# Reading the interface of a minibinder against 3-hydroxyacyl-ACP dehydratase

The surface covered by this binder combined a helix, the edge of a sheet and several loops, with exposed nonpolar side chains lying among charged ones. It belonged to a 3-hydroxyacyl-ACP dehydratase from Cytophagales, and the starting design was a helical minibinder of 94 residues.

Target sequence: MLLNDLYFLQSVSDTGETVTFDLLVKVDHPLYKGHFPGRPVTPGVVLAEMVKELLESLLGKSLEMVRMRQCKFLSAHDPGRYPQIGISVSWTPGDEYTVQASGSFQSEVFFRLSACYREA

Starting binder: MSELEKLKKFLEEQIKDKDLKEEEKEAFKIQLDILKKDFIKEKAKAYSKYYKKFIKLAKDVVKNFDDKENKVALKILAAELEILDILKKIEENQ

This is the structural model for those sequences.
């Protein structure tokens, strides 16, 4: 898991419609040494995995992606500039979890995605 | 033309595409920077612990991608998978 290795949970807020995870990303993580000395960038596949891992942690279940319905990478996530990131998720339960998620900090939105997961 | 040179050419074409938004081009610019020769061996070394996990993640996203209206993210993620495959091959041959 990347949780508690690459990134760490600072707080969780739940409005009933949306759960927001406030995260601290380890800017000195080995992943970022190869992702440019002096310009660390979180890969898009890593951002998508963070959404899944946070949802797994919240639900107490292992999940697998069955569909990526929408995905937009809106701004590169530089953990040197943005060591904090909020990931917001909402979902509908059922045979599949239909998930909407975004990653942002202050006014900067890094990504938005919509995906379907099932219990693995 | 090598797999590396083909991928560089593809990324350059995306960056020059007038129909793409600047934020979409930025993702391809970052990927092209990954492939610069001065960093590629260093990057292969840094990814060595994560190749299996990240290749699986990228394949799962690409395989299950179903955005009927916008394929730009698919192109970005498919290029990421190709980068990971190239880096893995370089690391295996060191």
């Amino acid at each position: 898991m990347l949780l508690n290795d690459l990134y760490f949970l600072q707080s969780v807020s739940d409005t009933g419609e949306t759960v927001t995870f406030d995260l601290l990303v380890k800017v000195d993580h080995p992943l970022y040494k190869g992702h440019f000395p002096g310009r660390p960038v979180t890969p898009g596949v890593v951002l998508a995995e963070m959404v899944k891992e946070l949802l797994e942690s919240l639900l107490g279940k292992s999940l697998e992606m069955v569909r990526m319905r929408q995905c937009k990478f809106l701004s590169a996530h530089d953990p040197g500039r943005y060591p904090q990131i909020g990931i917001s998720v909402s979902w509908t339960p059922g045979d599949e979890y239909t998930v909407q998620a975004s990653g942002s900090f202050q006014s900067e939105v890094f990504f938005r995605l919509s995906a379907c997961y099932r219990e693995a | 033309m090598s797999e590396l040179e083909k991928l560089k050419k593809f990324l350059e074409e995306q960056i020059k595409d007038k129909d793409l938004k600047e934020e979409e081009k930025e993702a391809f610019k970052i990927q092209l920077d990954i492939l610069k020769k001065d960093f590629i061996k260093e990057k292969a070394k840094a990814y060595s612990k994560y190749y299996k996990k990240f290749i699986k993640l990228a394949k799962d996203v690409v395989k299950n991608f179903d955005d009927k209206e916008n394929k730009v993210a698919l192109k970005i993620l498919a290029a990421e998978l190709e980068i990971l495959d190239i880096l893995k091959k370089i690391e295996e041959n060191q």

All structures and outcomes here came from prediction rather than measurement, and real binding may differ. Each variant was compared with the parent sequence, meaning the best design up to that point.

## The central patch and the N-terminal rim

L77->Q was predicted to diminish binding sharply. The leucine, in the binder's fifth helix, had rested against target V45 and F73, and with glutamine the complex could not be modelled with confidence. A polar amide was probably a poor partner for these hydrophobic side chains, which offered it no hydrogen bonds.

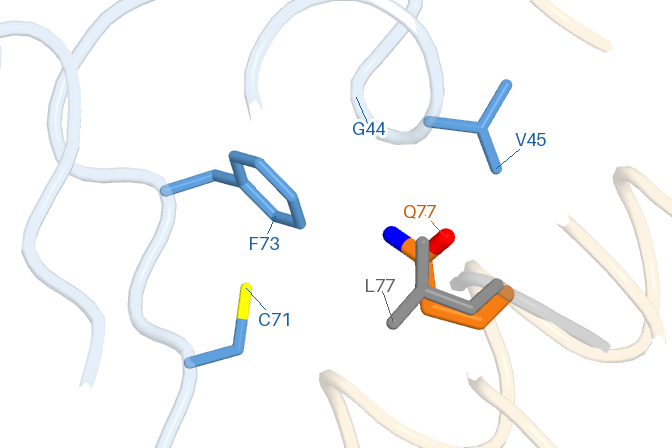
The L77->Q substitution near target V45 and F73, with the old side chain in gray, the new one in orange and target residues in blue. Here and below, any dashes link polar atoms that lie close in one sampled model; the text goes by what most predictions agree on, which may be fewer bonds.

With Y50->T, computed binding went down. This tyrosine, in the loop before the binder's fourth helix, had both touched and hydrogen-bonded to target H29. Threonine kept the touch but lost the bond, presumably because its hydroxyl sat too close to the backbone. Nearby, binder Y47 came away from target L31 and H35, while binder Y51 picked up L31.

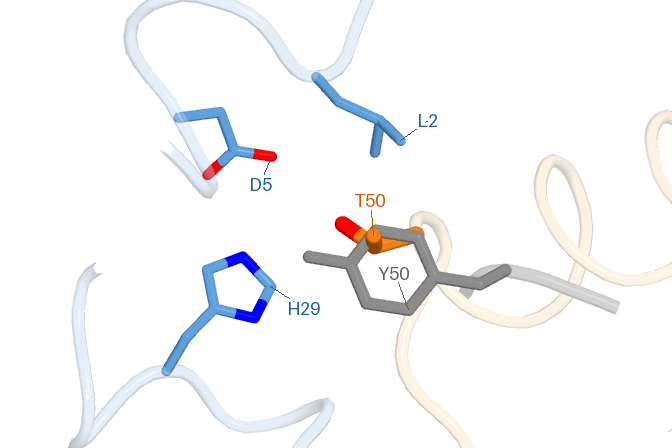
Y50->T, shown with target L2, D5 and H29.

The predicted effect of L77->A was strongly negative. Alanine made no consistent contact where leucine had met target V45 and F73, and binder A73 also lost its contact with that phenylalanine. Being nonpolar was evidently not enough; the side chain seemed to need length as well.

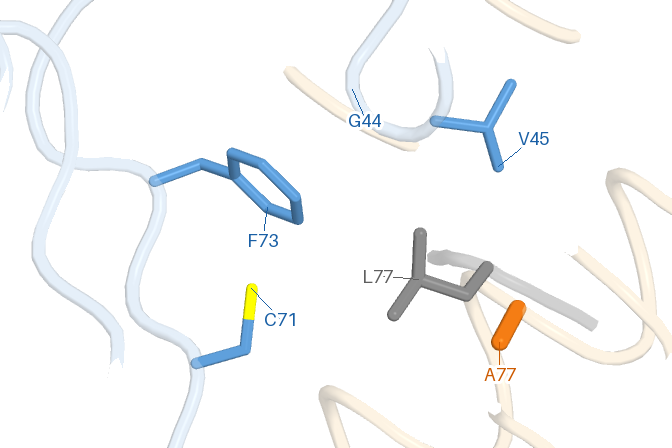
L77->A beside target G44, V45, C71 and F73.

## Along the edge of the sheet

F65->E greatly reduced predicted binding. From the loop after the binder's fourth helix, the phenylalanine had lain against target M68 and C71, whereas the glutamate variant gave no reliable binding arrangement. Exchanging an aromatic ring for a carboxylate likely removed hydrophobic packing and put a charge where it was costly to bury.

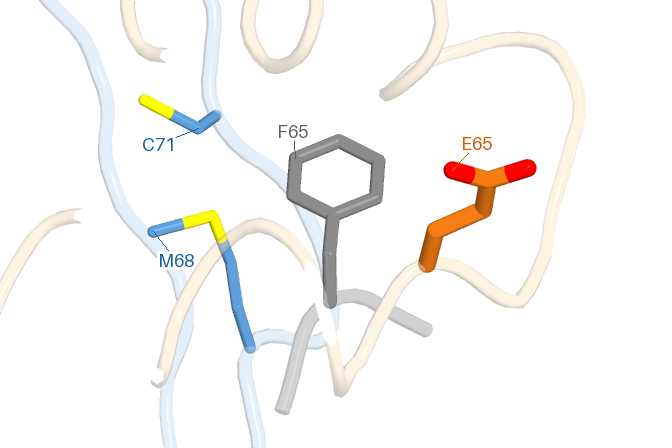
F65->E next to target M68 and C71.

Computed binding fell steeply with N70->R. The asparagine, in the same binder loop, had only grazed target K72, yet with arginine the placement of the binder became uncertain. A long, positive side chain might have been repelled by that lysine or been hard to accommodate, but so faint an original contact left the cause open.

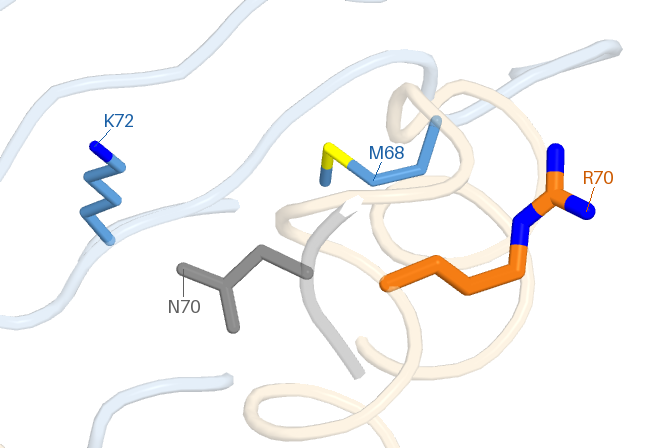
N70->R with target M68 and K72, the variant superimposed on the earlier design's pose.

A73->I was predicted to diminish binding considerably. Isoleucine, in the binder's fifth helix, touched target C71 and F73 just as alanine had. However, binder I76 and L77 both lost contact with target F73, and binder D67 left target Q70. The branched side chain probably acted as a wedge where a methyl group had let the helix sit close.

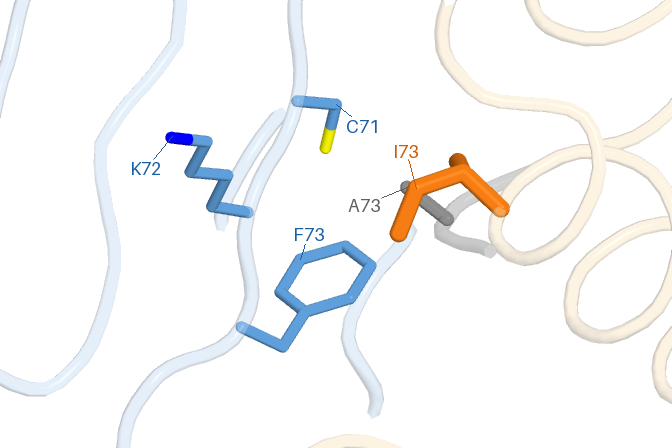
A73->I against target C71, K72 and F73.

For N70->H, the predicted effect was negative. Where asparagine had scarcely reached target K72, histidine lay against both K72 and Q70 of the target and hydrogen-bonded to the latter. The added contacts did not explain the decline. Since arginine had also fared poorly, the small asparagine may have suited the shape of the binder's own loop.

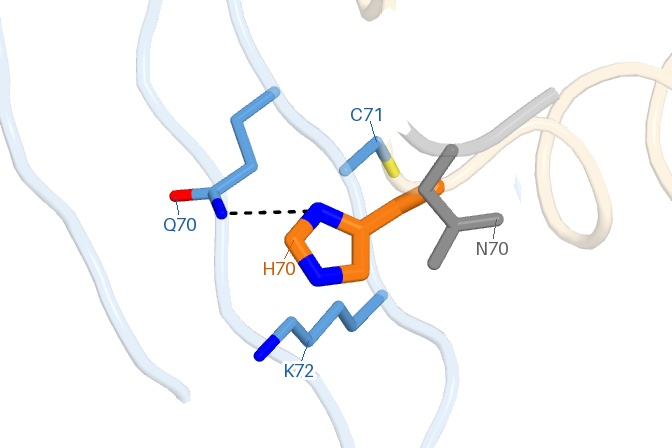
N70->H alongside target Q70, C71 and K72.

## The start of the target helix

E80->R sent computed binding far down. The glutamate, in the binder's fifth helix, had sat against target P43 and V45, and the arginine variant had no dependable docked structure. The N-terminal end of a helix presents free backbone NH groups and a partial positive charge, which would plausibly welcome a carboxylate more than an arginine.

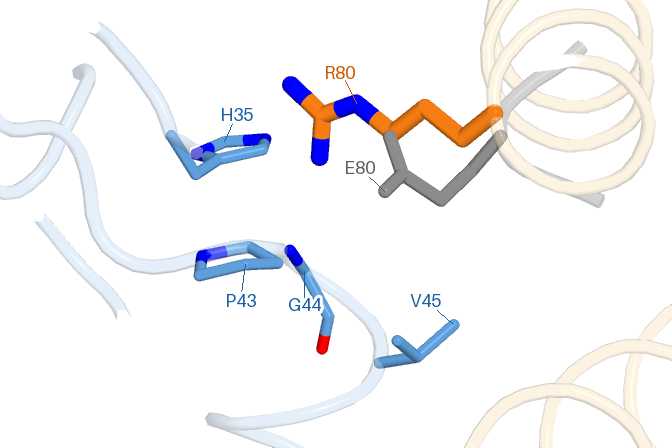
E80->R among target H35, P43, G44 and V45.

Predicted binding was also much reduced by E80->A. The packing on target P43 and V45 again gave way to a complex too uncertain to interpret. Alanine added neither bulk nor positive charge, so the two variants together suggested that the glutamate itself supplied something useful.

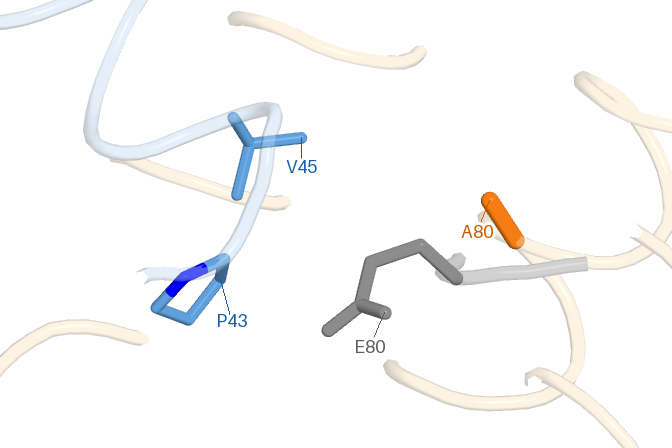
E80->A near target P43 and V45.

## The loop beyond the sheet

A27->Y was predicted to boost binding greatly. The alanine, in the binder's second helix, had made no regular contact, while tyrosine reached target F73, S75 and A76. Its ring probably covered surface that had been left unused. Farther away, binder K43 gained hydrogen bonds to the backbone of target L31 and K33, although a few contacts, including binder I34 with target F36, disappeared. This variant became the parent sequence.

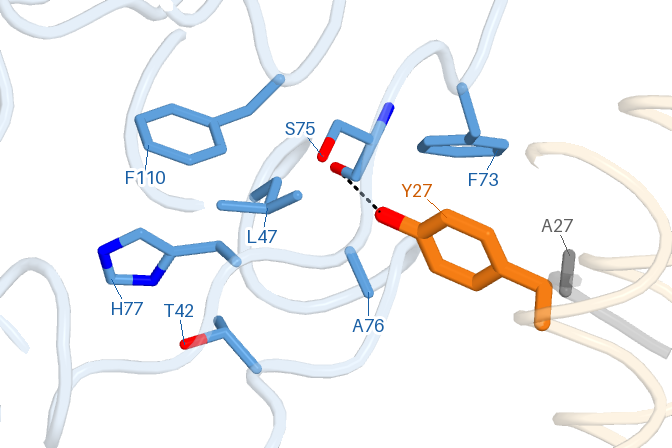
A27->Y with target residues including F73, S75, A76 and H77.

Y27->V had a large negative predicted effect. Valine held none of the tyrosine's contacts with target F73, S75 and A76, and binder E23 slipped off target L74. Like alanine, it appeared too short to span the gap, so the tyrosine stayed.

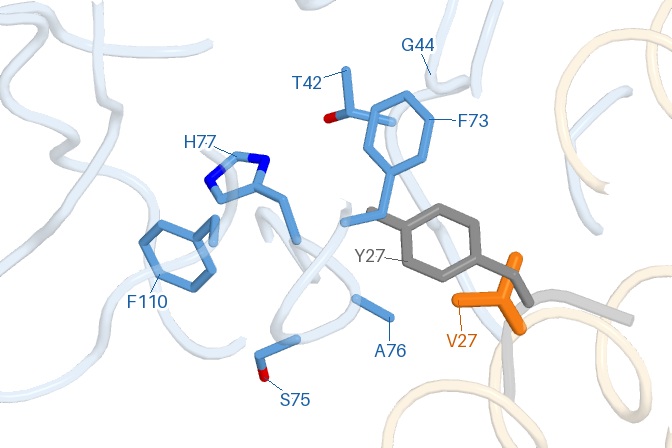
Y27->V facing target F73, S75 and A76.

## Across the middle of the interface

Predicted binding was reduced by L77->V. In the new parent sequence, leucine touched target G44, V45 and F73; valine kept the last two but no longer reached G44. Binder K43 also lost its hydrogen bonds to the backbone of target L31 and K33. The result fitted a hydrophobic site that shorter side chains filled incompletely.

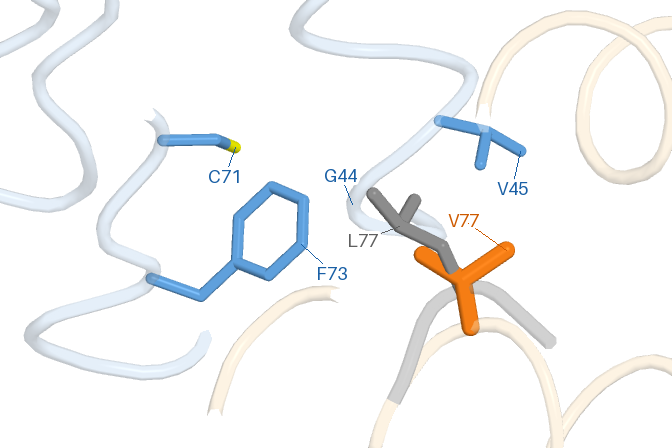
L77->V beside target G44, V45, C71 and F73.

With N64->D, computed binding dropped markedly. At the end of the binder's fourth helix, asparagine had hydrogen-bonded to the backbone of target M65, touched V66 and R67, and paired its own backbone with that of target M68. Aspartate retained none of this. Though similar in shape, it lacks the amide NH2 that can donate to a backbone carbonyl, which may have loosened this stretch from the strand.

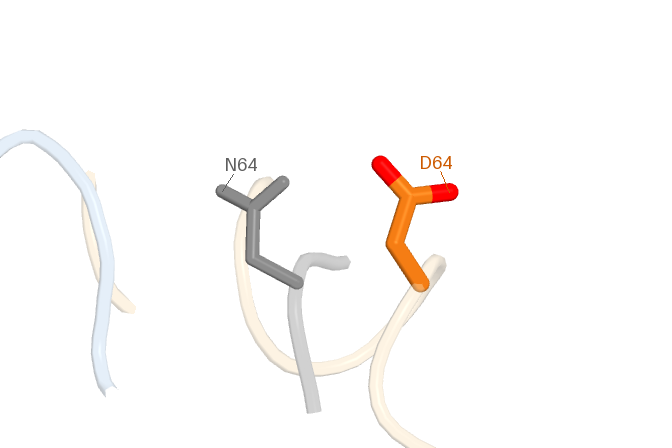
N64->D, with the old binder superimposed on the new pose and no target residue near enough to be drawn.

F54->R was predicted to diminish binding severely. The phenylalanine, in the binder's fourth helix, had nestled among target L2, L31 and V46. Arginine kept L31 and reached target P43, but left L2 and V46, and binder K43 again lost its bonds to the target backbone. A flexible, charged side chain was probably a poor replacement for a ring in this greasy cluster.

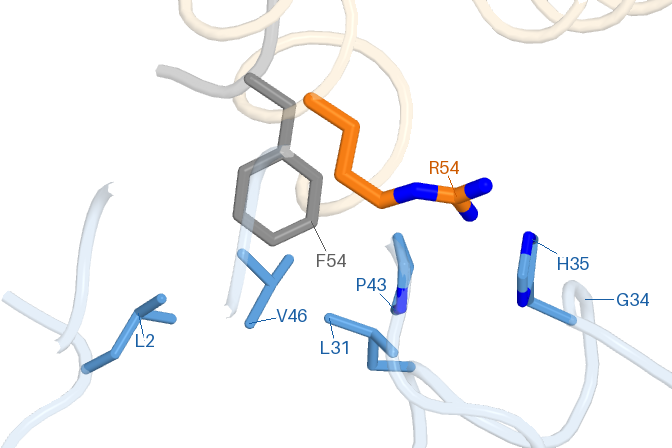
F54->R among target L2, L31, P43 and V46.

## From the loops to the central patch and rim

The predicted effect of E42->L was negative. Glutamate, in the binder's third helix, had brushed target G34, whereas leucine found no stable partner. The salt bridge between binder E26 and target R39 also vanished, as did the bond from binder K43 to the backbone of target L31. This peripheral position may simply have suited a polar residue.

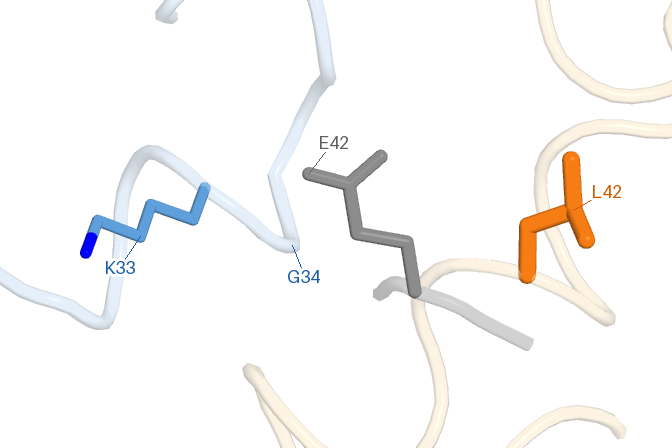
E42->L near target K33 and G34.

L77->F improved predicted binding. Phenylalanine preserved leucine's contacts with target G44, V45 and F73 and extended them to A48, M68 and C71, bridging the target's helix and sheet. The larger ring apparently filled the site more completely. Binder K49 also gained a salt bridge with target D5, while binder N64 lost its bond to the backbone of target M65, so that particular bond seemed dispensable. The substitution joined Y27 in the parent sequence.

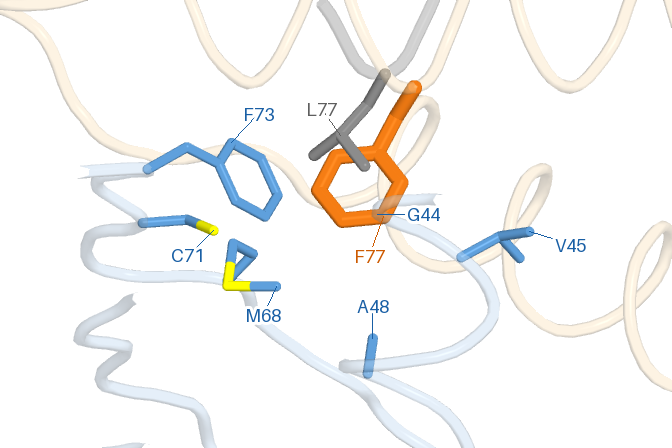
L77->F surrounded by target G44, V45, A48, M68, C71 and F73.

Computed binding went down substantially with Y50->L. In this parent sequence, the tyrosine lay against target M1 and L2 and hydrogen-bonded to D5 and the backbone of M1. Leucine only skimmed target H29 and L31, and binder K43 lost its bonds to the target backbone. As with threonine, the likely shortfall was tyrosine's combination of reach, a flat ring and a hydroxyl at the tip.

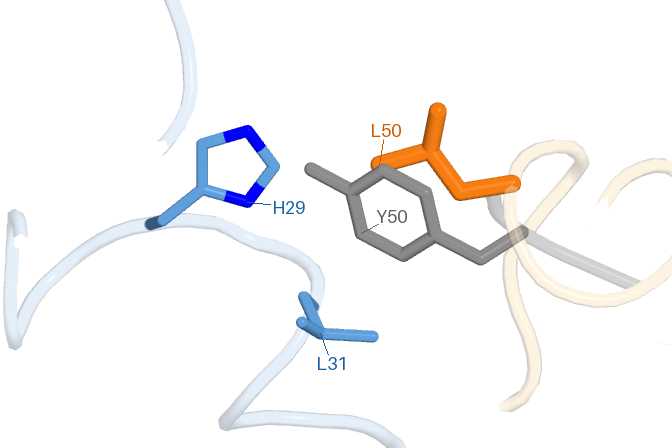
Y50->L with target H29 and L31, the old binder superimposed on the new pose.

## What the target surface asks of a binder

The best design carried A27->Y and L77->F. Its interface was modelled with confidence, and its predicted binding was greatly improved over the start.

Final binder: MSELEKLKKFLEEQIKDKDLKEEEKEYFKIQLDILKKDFIKEKAKAYSKYYKKFIKLAKDVVKNFDDKENKVALKIFAAELEILDILKKIEENQ

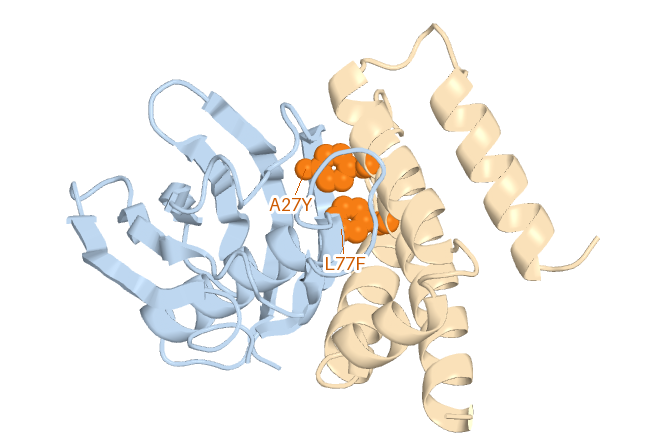
The final complex, with the target in pale blue, the binder in pale orange and the side chains that differ from the start as orange spheres.

The predictions favored aromatic side chains at several binder positions. F77 filled the space between target V45, M68 and F73, doing better than leucine, which in turn beat shorter or polar residues. Y27 reached target F73 and A76, where alanine and valine fell short. F54 covered target L2 and V46, and F65 covered target M68; the charged replacement tried at each was strongly disfavored. Y50 supplied both packing and hydrogen bonds at the target's N-terminus.

Around these rings, the predictions favored keeping the binder's small and polar residues. A73 appeared to allow a close approach to target F73, and E80 ended up hydrogen-bonded to the backbone of target G44 and V45, at the start of the helix. Asparagine was preferred to aspartate at binder position 64, beside the strand edge, and to arginine or histidine at 70, while glutamate was preferred to leucine at 42. The changes to avoid, by these predictions, were putting charge on the hydrophobic patches, shortening side chains that spanned a gap, removing the carboxylate at the helix end and adding bulk where the fit was already close.